# A minibinder against a Streptomyces TetR family regulator

The target was a TetR family transcriptional regulator from Streptomyces.

Target sequence: MTTAKDEDARRAPQPRQSVWLRQVPGQRRRTSAAGAGNLDRERIVTAAVQLLDSEGEAQFSMRRLAADLKVTPMSVYWYVNCKDDLLEFALDAVVGRIRLPGTSAGFDWQDDLLALAVAWRHTMIAHPWALGCYAKYVGIGPHSVRFSLRVQDILARSPIPEALRPTALSAVFRFMYGFTSLESLGTARGQAVGSGTDEPTAVRDFARGLTWLVTGMSTEMTIRP

Starting minibinder sequence: SLSAAVKAALEAGSAGNWFLLIYMLVYDDDDDDDDDDDDDDDDAADAARIRELSRKLVATDDDDSDETKRDEDELHDLIIRRIRRKLRR

Co-folded model of the target and the binder:
């Protein structure tokens, strides 16, 4: 068997592998750092989210983060190898802040989907740097998995045929992401001066757009395509 | 195949593809993995356990309990294990 020399000739740069795929099983549960203030990955990520919220990604650095935590940069690098890894963790942490509704016995699946999507939008608007991270990092962290599974559970209660559910999942997310990303860009460019994009109007347009999409997906089965 | 779809979704790296990736890892069994790999039985067991844990987590009232946190960790470990298995192909 020949070595992978032919694969090396393919090319650099290789796509960055997700930090979640590089984790050693069990190591992510390590929170007992000996000593100083119980530093662990969770605290580092929480501080990173706060710094990203206050200053944005352009001003973010590992040195600024370490200063905010009152530790050395080496202490941070003990838990997180690089900025990209930290941003991938931080994206998943933000997804974990999305309030997922409980099991809704008797609730209509469309209402559940809308509530979940609105909660997602609200969280992304509060953390606008996360929208950019969605474009760079794959969403396979534990909170992202849990969120995706909740959407799948909601759609499983719908009349959408099982064969079409992957298409429905993709359509719903692309609406949520596209609407919210464009909303976030508009706010940044308008700098809040006369943009006309107040929160009640944006939420209403988001909810209506998603409702139209979901209604269309639901009625396709009963109407000749 | 599921292995090819997993590789494509990870290479695309876009937010739009990860919902499809997770869906495939939950519901798409490698129905005809004709490699002589013993991993097929373990993979099917992992997929079934993922579905069981997903239902349990949707039904729970207490997101902060130690049991819920253990179930979340197990679910995530299983998802990552299935991805790693598909990438070995």

All structures and effects described here were predicted by models, and none was tested in the laboratory.

## Around the target's R146 and Y134

The first step mutated the binder with S54→V in helix 3 and E72→M in helix 4, and predicted binding was unchanged. Valine met the target's L149 as serine had. Methionine stayed against the target's R146 but could not reproduce glutamate's salt bridge, suggesting that this charge pair was dispensable. The starting design remained the parent sequence.

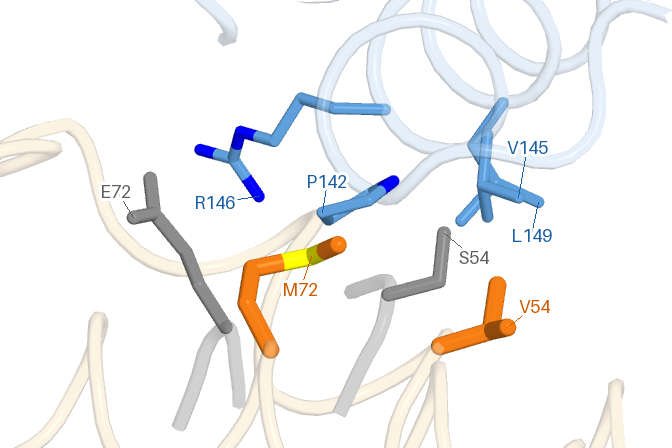
E72→M and S54→V near the target's P142, V145, R146 and L149, with old side chains gray, new ones orange and target residues blue. The close-ups each come from a single predicted structure, whose polar contacts are dashed; the discussion ignores those that don't recur across predictions.

Next came A15→P, in the loop before helix 2, and W18→G, within that helix. Predicted binding was improved, and this design became the parent sequence. Proline kept alanine's contacts with the target's Y134 and F173 and added A135 and Y177. Tryptophan had rested on the target's Y134, G139 and S144, whereas glycine only grazed V138, G139 and I140. A rigid ring may have suited the aromatic patch, and removing bulk may have let the helix settle closer, but the two effects were not separated.

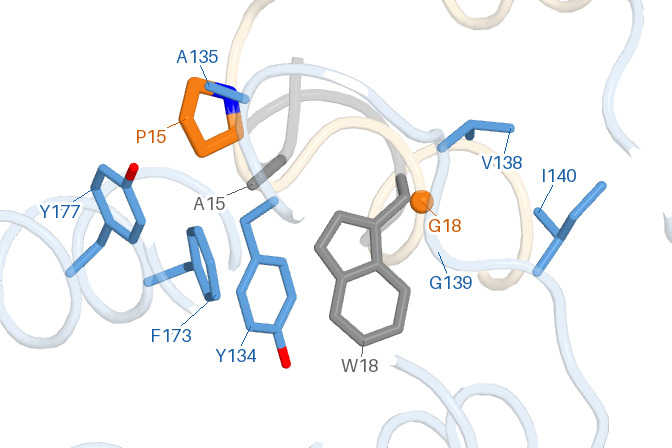
W18→G and A15→P beside the target's Y134, A135, V138, G139, I140, F173 and Y177.

The loop mutation D63→R, combined with E72→N, left predicted binding unchanged, so the parent sequence stood. Both acids had formed salt bridges with the target's R146. Arginine brought a like charge near it but hydrogen-bonded to the backbone of the target's L100, while asparagine bonded to that of P142. These new bonds may have offset the lost charge pairs.

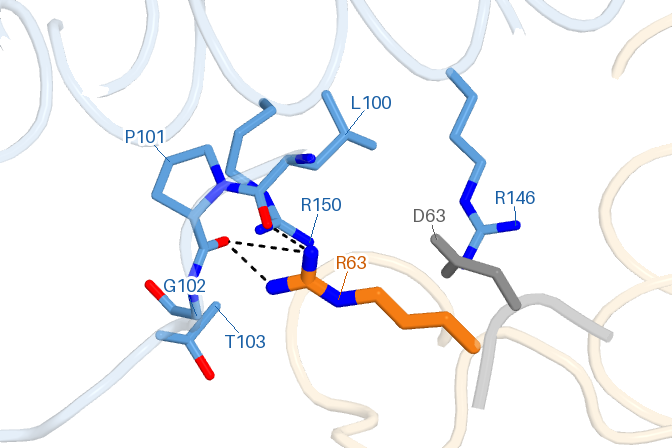
D63→R near the target's L100, P101, G102, T103, R146 and R150.

E72→K and I79→T, both in helix 4, were predicted to diminish binding and were discarded. Lysine set a positive charge beside the target's R146, which also lost its salt bridge to the binder's D63. Threonine still reached the target's V145, with a smaller, more polar side chain. Repulsion, poorer hydrophobic packing or both could have been responsible.

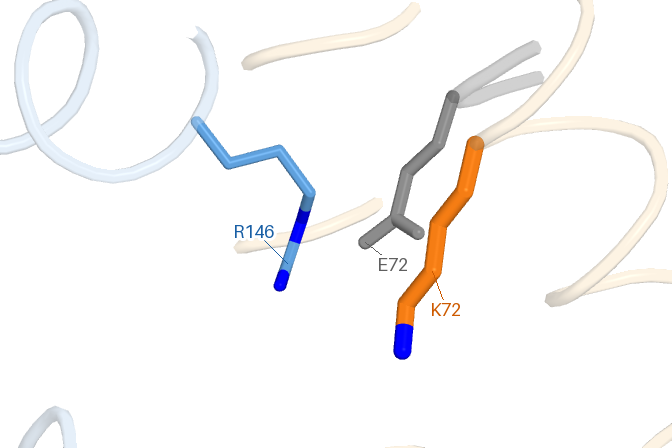
E72→K beside the target's R146.

## The target's Q152, L149 and L21

With Y27→Q in helix 2 and I79→A in helix 4, predicted binding was reduced, and the parent sequence was retained. Tyrosine had lain against the target's Q152, but glutamine found no lasting partner. Alanine still touched the target's V145 with much less nonpolar surface. This second setback involving a smaller residue at binder position 79 hinted that isoleucine's bulk mattered.

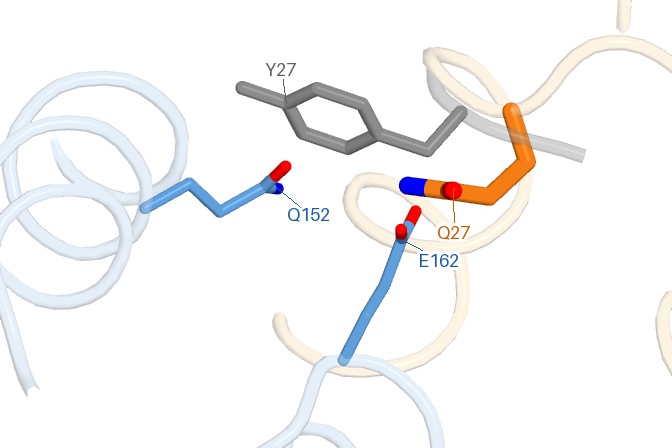
Y27→Q near the target's Q152 and E162.

Pairing S54→V with the loop mutation T60→N made no difference to predicted binding, and neither was kept. Valine again sat on the target's L149. Position 60 merely exchanged a glancing contact with the target's R146 for one with T103, as might be expected at the rim of an interface.

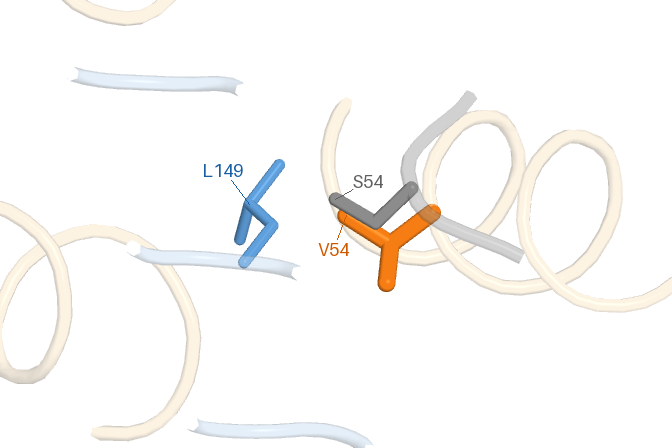
S54→V against the target's L149.

After L10→I in helix 1 and R84→Q in helix 4, predicted binding was unchanged, as was the parent sequence. Isoleucine only brushed the target's L21 and V138, where leucine had fitted more closely. Glutamine preserved arginine's hydrogen bond to the backbone of the target's L21 but lost the one to Q23. Both sites appeared to tolerate some loosening.

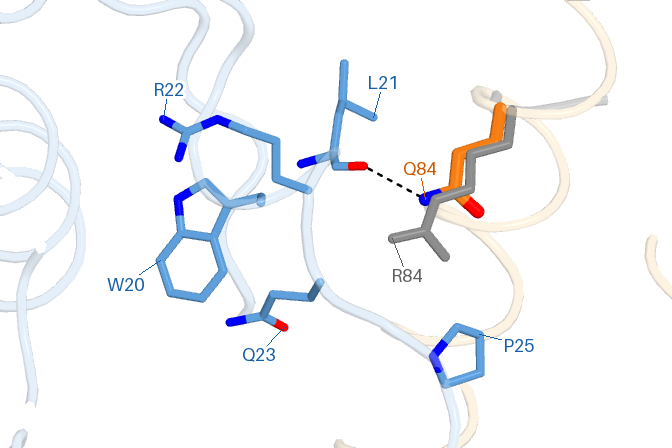
R84→Q beside the target's W20, L21, R22, Q23 and P25.

## Helix 2 and its surroundings

Two helix 2 mutations, L21→Q and Y27→F, were predicted to diminish binding sharply and were dropped. Phenylalanine kept the contact with the target's Q152 and added L149, while binder position 21 hardly met the target with either side chain. Elsewhere, the binder's P15 left the target's Y134 and F173, and its L10 left the target's L21. A polar residue at position 21 may have disturbed the binder's own packing, although the paired mutation prevented firm attribution.

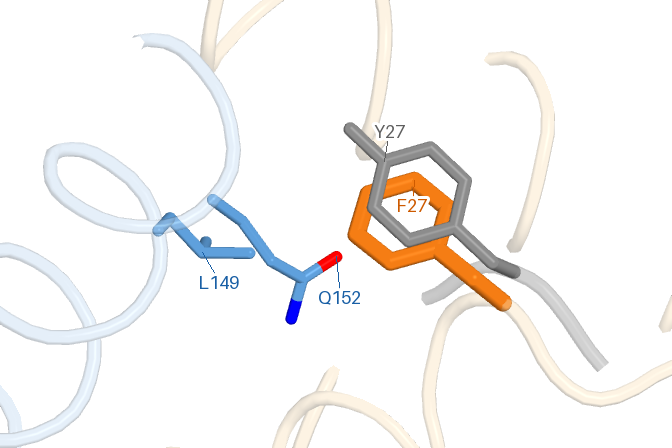
Y27→F beside the target's L149 and Q152.

The following step changed the same helix with F19→M and Y27→N. Predicted binding was improved, making this the new parent sequence. Methionine retained phenylalanine's contacts with the target's F147, S148 and F173 and also reached V151 and L169, perhaps because a flexible chain followed this hydrophobic surface better than a flat ring. Asparagine replaced tyrosine's packing against the target's Q152 with a hydrogen bond, which the longer glutamine had not made. Either mutation, or both, could have supplied the gain.

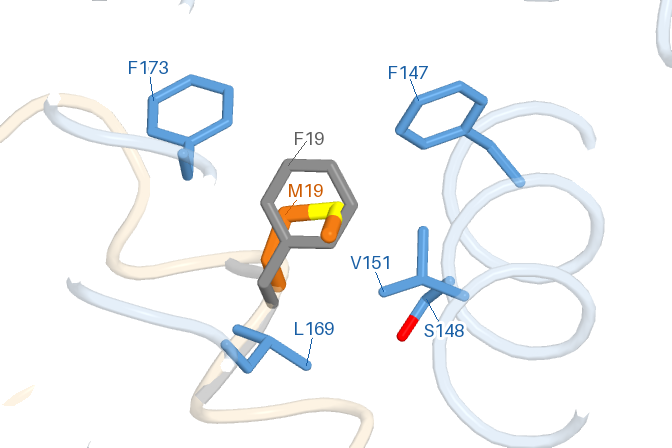
F19→M among the target's F147, S148, V151, L169 and F173.

When L21→N and Y23→H were introduced in helix 2, predicted binding was greatly reduced, and both were set aside. Histidine hydrogen-bonded to the target's Q152 and still met L169, but lacked tyrosine's contacts with R165 and P166. Asparagine lost leucine's faint touch on the target's I140. As with L21→Q, the binder's L10 came away from the target's L21, which supported a structural role for leucine at binder position 21 without excluding a cost from the smaller ring at 23.

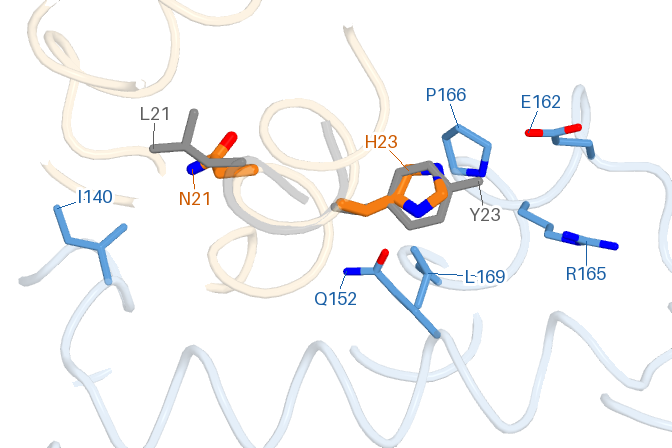
Y23→H and L21→N near the target's I140, Q152, E162, R165, P166 and L169.

L10→V in helix 1 and N17→A in helix 2 had no appreciable effect on predicted binding and were not adopted. Valine, like isoleucine earlier, made only light contact with the target's L21 and V138. Position 17 skimmed the target's V138 before and after, so its amide apparently contributed little.

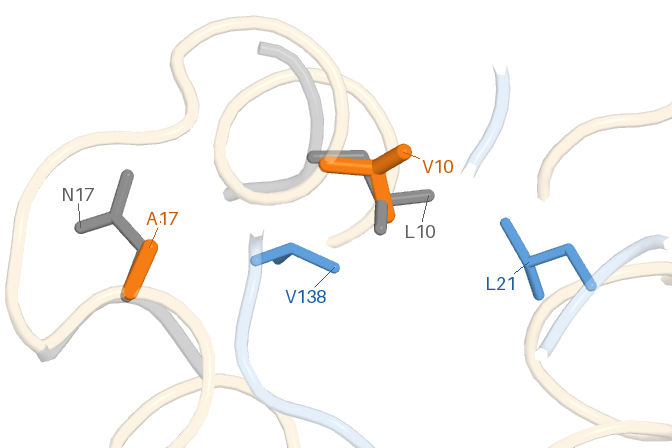
L10→V and N17→A near the target's L21 and V138.

## Helices 3 and 4 and the binder's loops

In helix 3, S54→V was combined with V58→R, and predicted binding was unchanged. Position 54 stayed on the target's L149, while arginine added a salt bridge to valine's existing contact with the target's D153. An exposed charge pair may earn little more than it costs to shed water. The parent sequence was kept.

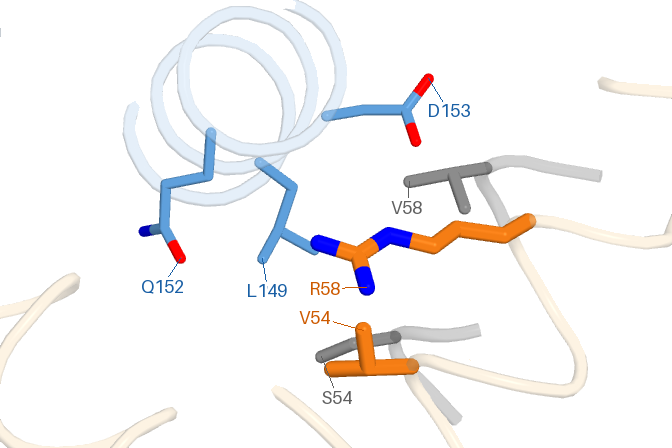
V58→R and S54→V beside the target's L149, Q152 and D153.

The neighbouring helix 4 mutations I79→K and I80→V were predicted to diminish binding severely and went no further. Lysine placed a charged side chain against the target's nonpolar V145. Valine at 80 held the target's L21 but no longer reached W20. All replacements of the binder's I79 had now accompanied losses, consistent with a need for hydrophobic bulk, though none was tested alone.

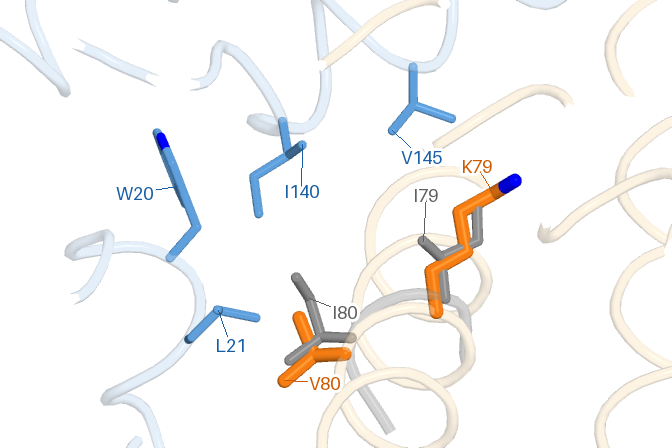
I80→V and I79→K near the target's W20, L21, I140 and V145.

Predicted binding was unchanged by V58→R together with R84→Q, leaving the parent sequence in place. The salt bridge to the target's D153 reappeared, and glutamine again bonded to the backbone of the target's L21 but not Q23. Given their earlier neutral pairings, both mutations probably had little effect individually.

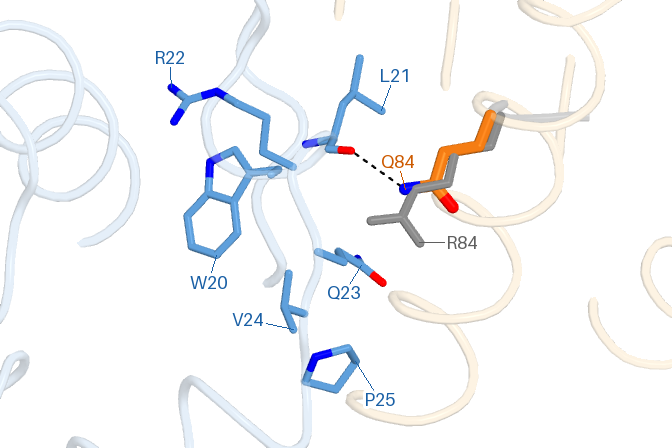
R84→Q alongside the target's W20, L21, R22, Q23, V24 and P25.

A further helix 4 pair, D73→W and R84→N, left predicted binding unchanged and was not carried forward. Tryptophan gave up aspartate's salt bridge with the target's R29 and scarcely reached P142. Asparagine kept only the backbone bond to the target's L21, suggesting that a neutral donor sufficed at position 84.

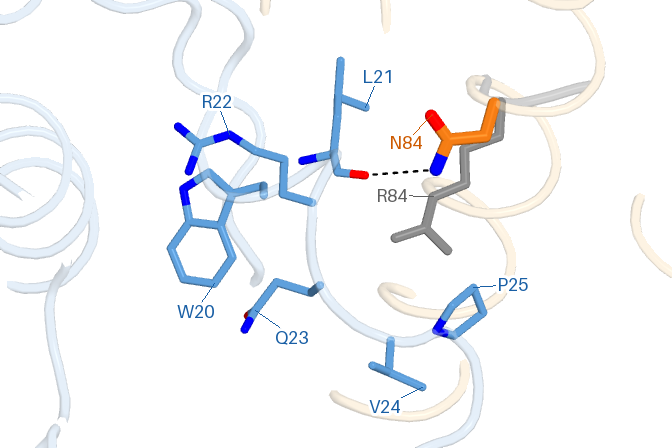
R84→N alongside the target's W20, L21, R22, Q23, V24 and P25.

With D35→G in the acidic loop and A48→V in helix 3, predicted binding again held level, and the parent sequence stayed. Neither position engaged the target consistently before or after mutation.

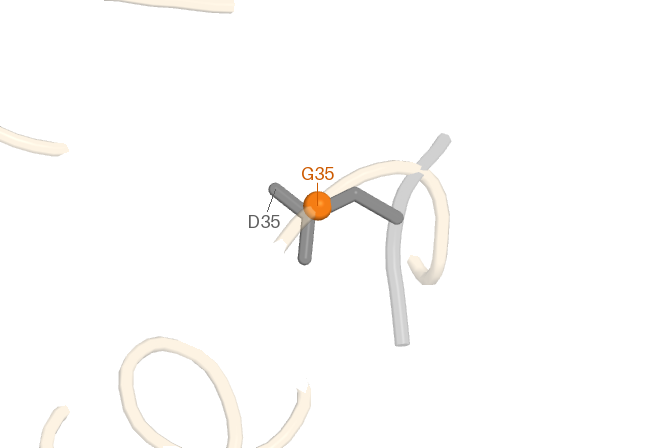
D35→G, with no target residue close enough to be drawn.

P15→L in the loop and N27→S in helix 2 reduced predicted binding and were rejected. Leucine lost proline's packing against the target's Y134, A135 and Y177, leaving a hydrogen bond between its backbone and that of Y134. Serine, presumably too short, lost the bond to the target's Q152. Either loss could have explained the decline.

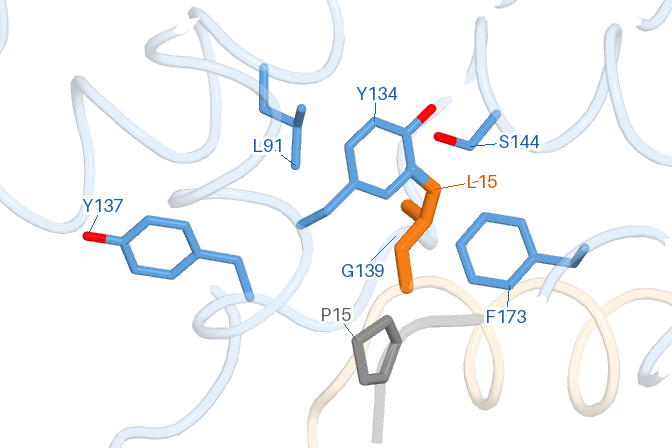
P15→L, with the old binder laid onto the new pose, near the target's L91, Y134, Y137, G139, S144 and F173.

N17→S in helix 2 and D73→F in helix 4 left predicted binding unchanged and were not retained. Serine remained at the fringe of the target's V138. Phenylalanine traded the salt bridge with the target's R29 for packing against R28, again suggesting that this charge pair was replaceable.

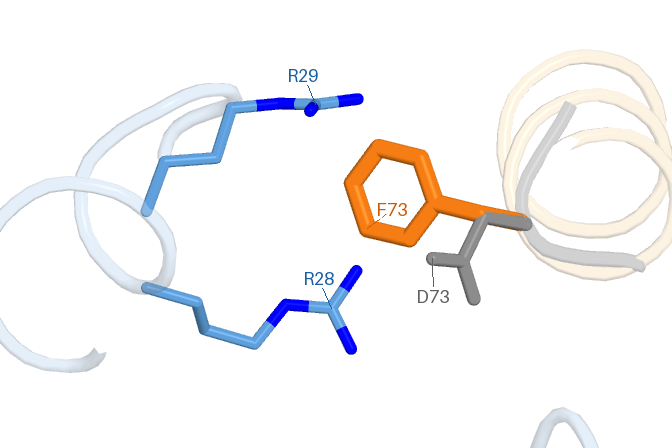
D73→F beside the target's R28 and R29.

## What the target asks of a binder

The best design carried A15→P, W18→G, F19→M and Y27→N. Its predicted binding was greatly improved over the start, and its interface was modelled with confidence.

Final sequence: SLSAAVKAALEAGSPGNGMLLIYMLVNDDDDDDDDDDDDDDDDAADAARIRELSRKLVATDDDDSDETKRDEDELHDLIIRRIRRKLRR

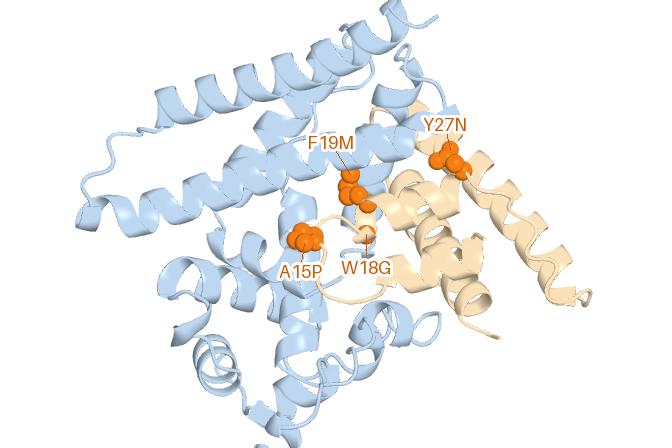
The final complex, with the target pale blue, the binder pale orange and side chains that differ from the start shown as orange spheres.

The predictions favored an interface carried by binder helices 2 and 4 and the loop before helix 2, although paired mutations left individual contributions uncertain. The preferred combination had proline at 15 against the target's Y134, A135 and Y177, and glycine at 18, whose backbone hydrogen-bonded to that of the target's V138. It placed flexible, nonpolar methionine at 19 among the target's F147, V151, L169 and F173, tyrosine at 23 across R165 and P166, and asparagine at 27 bonded to Q152. In helix 4, isoleucines at 79 and 80 covered the target's V145, W20 and L21. The binder's H76 and D77, which engaged the target's R28, were never varied.

The predictions argued against polar residues at binder position 21, smaller or charged residues at 79, and, less certainly, shorter side chains at 23 and 80, lysine at 72, leucine at 15, or glutamine, phenylalanine or serine at 27. Positions 10, 17, 54, 58, 73 and 84 tolerated substitution. Adding or removing peripheral salt bridges generally changed little, and the models instead favored close nonpolar fit supported by well-placed hydrogen bonds.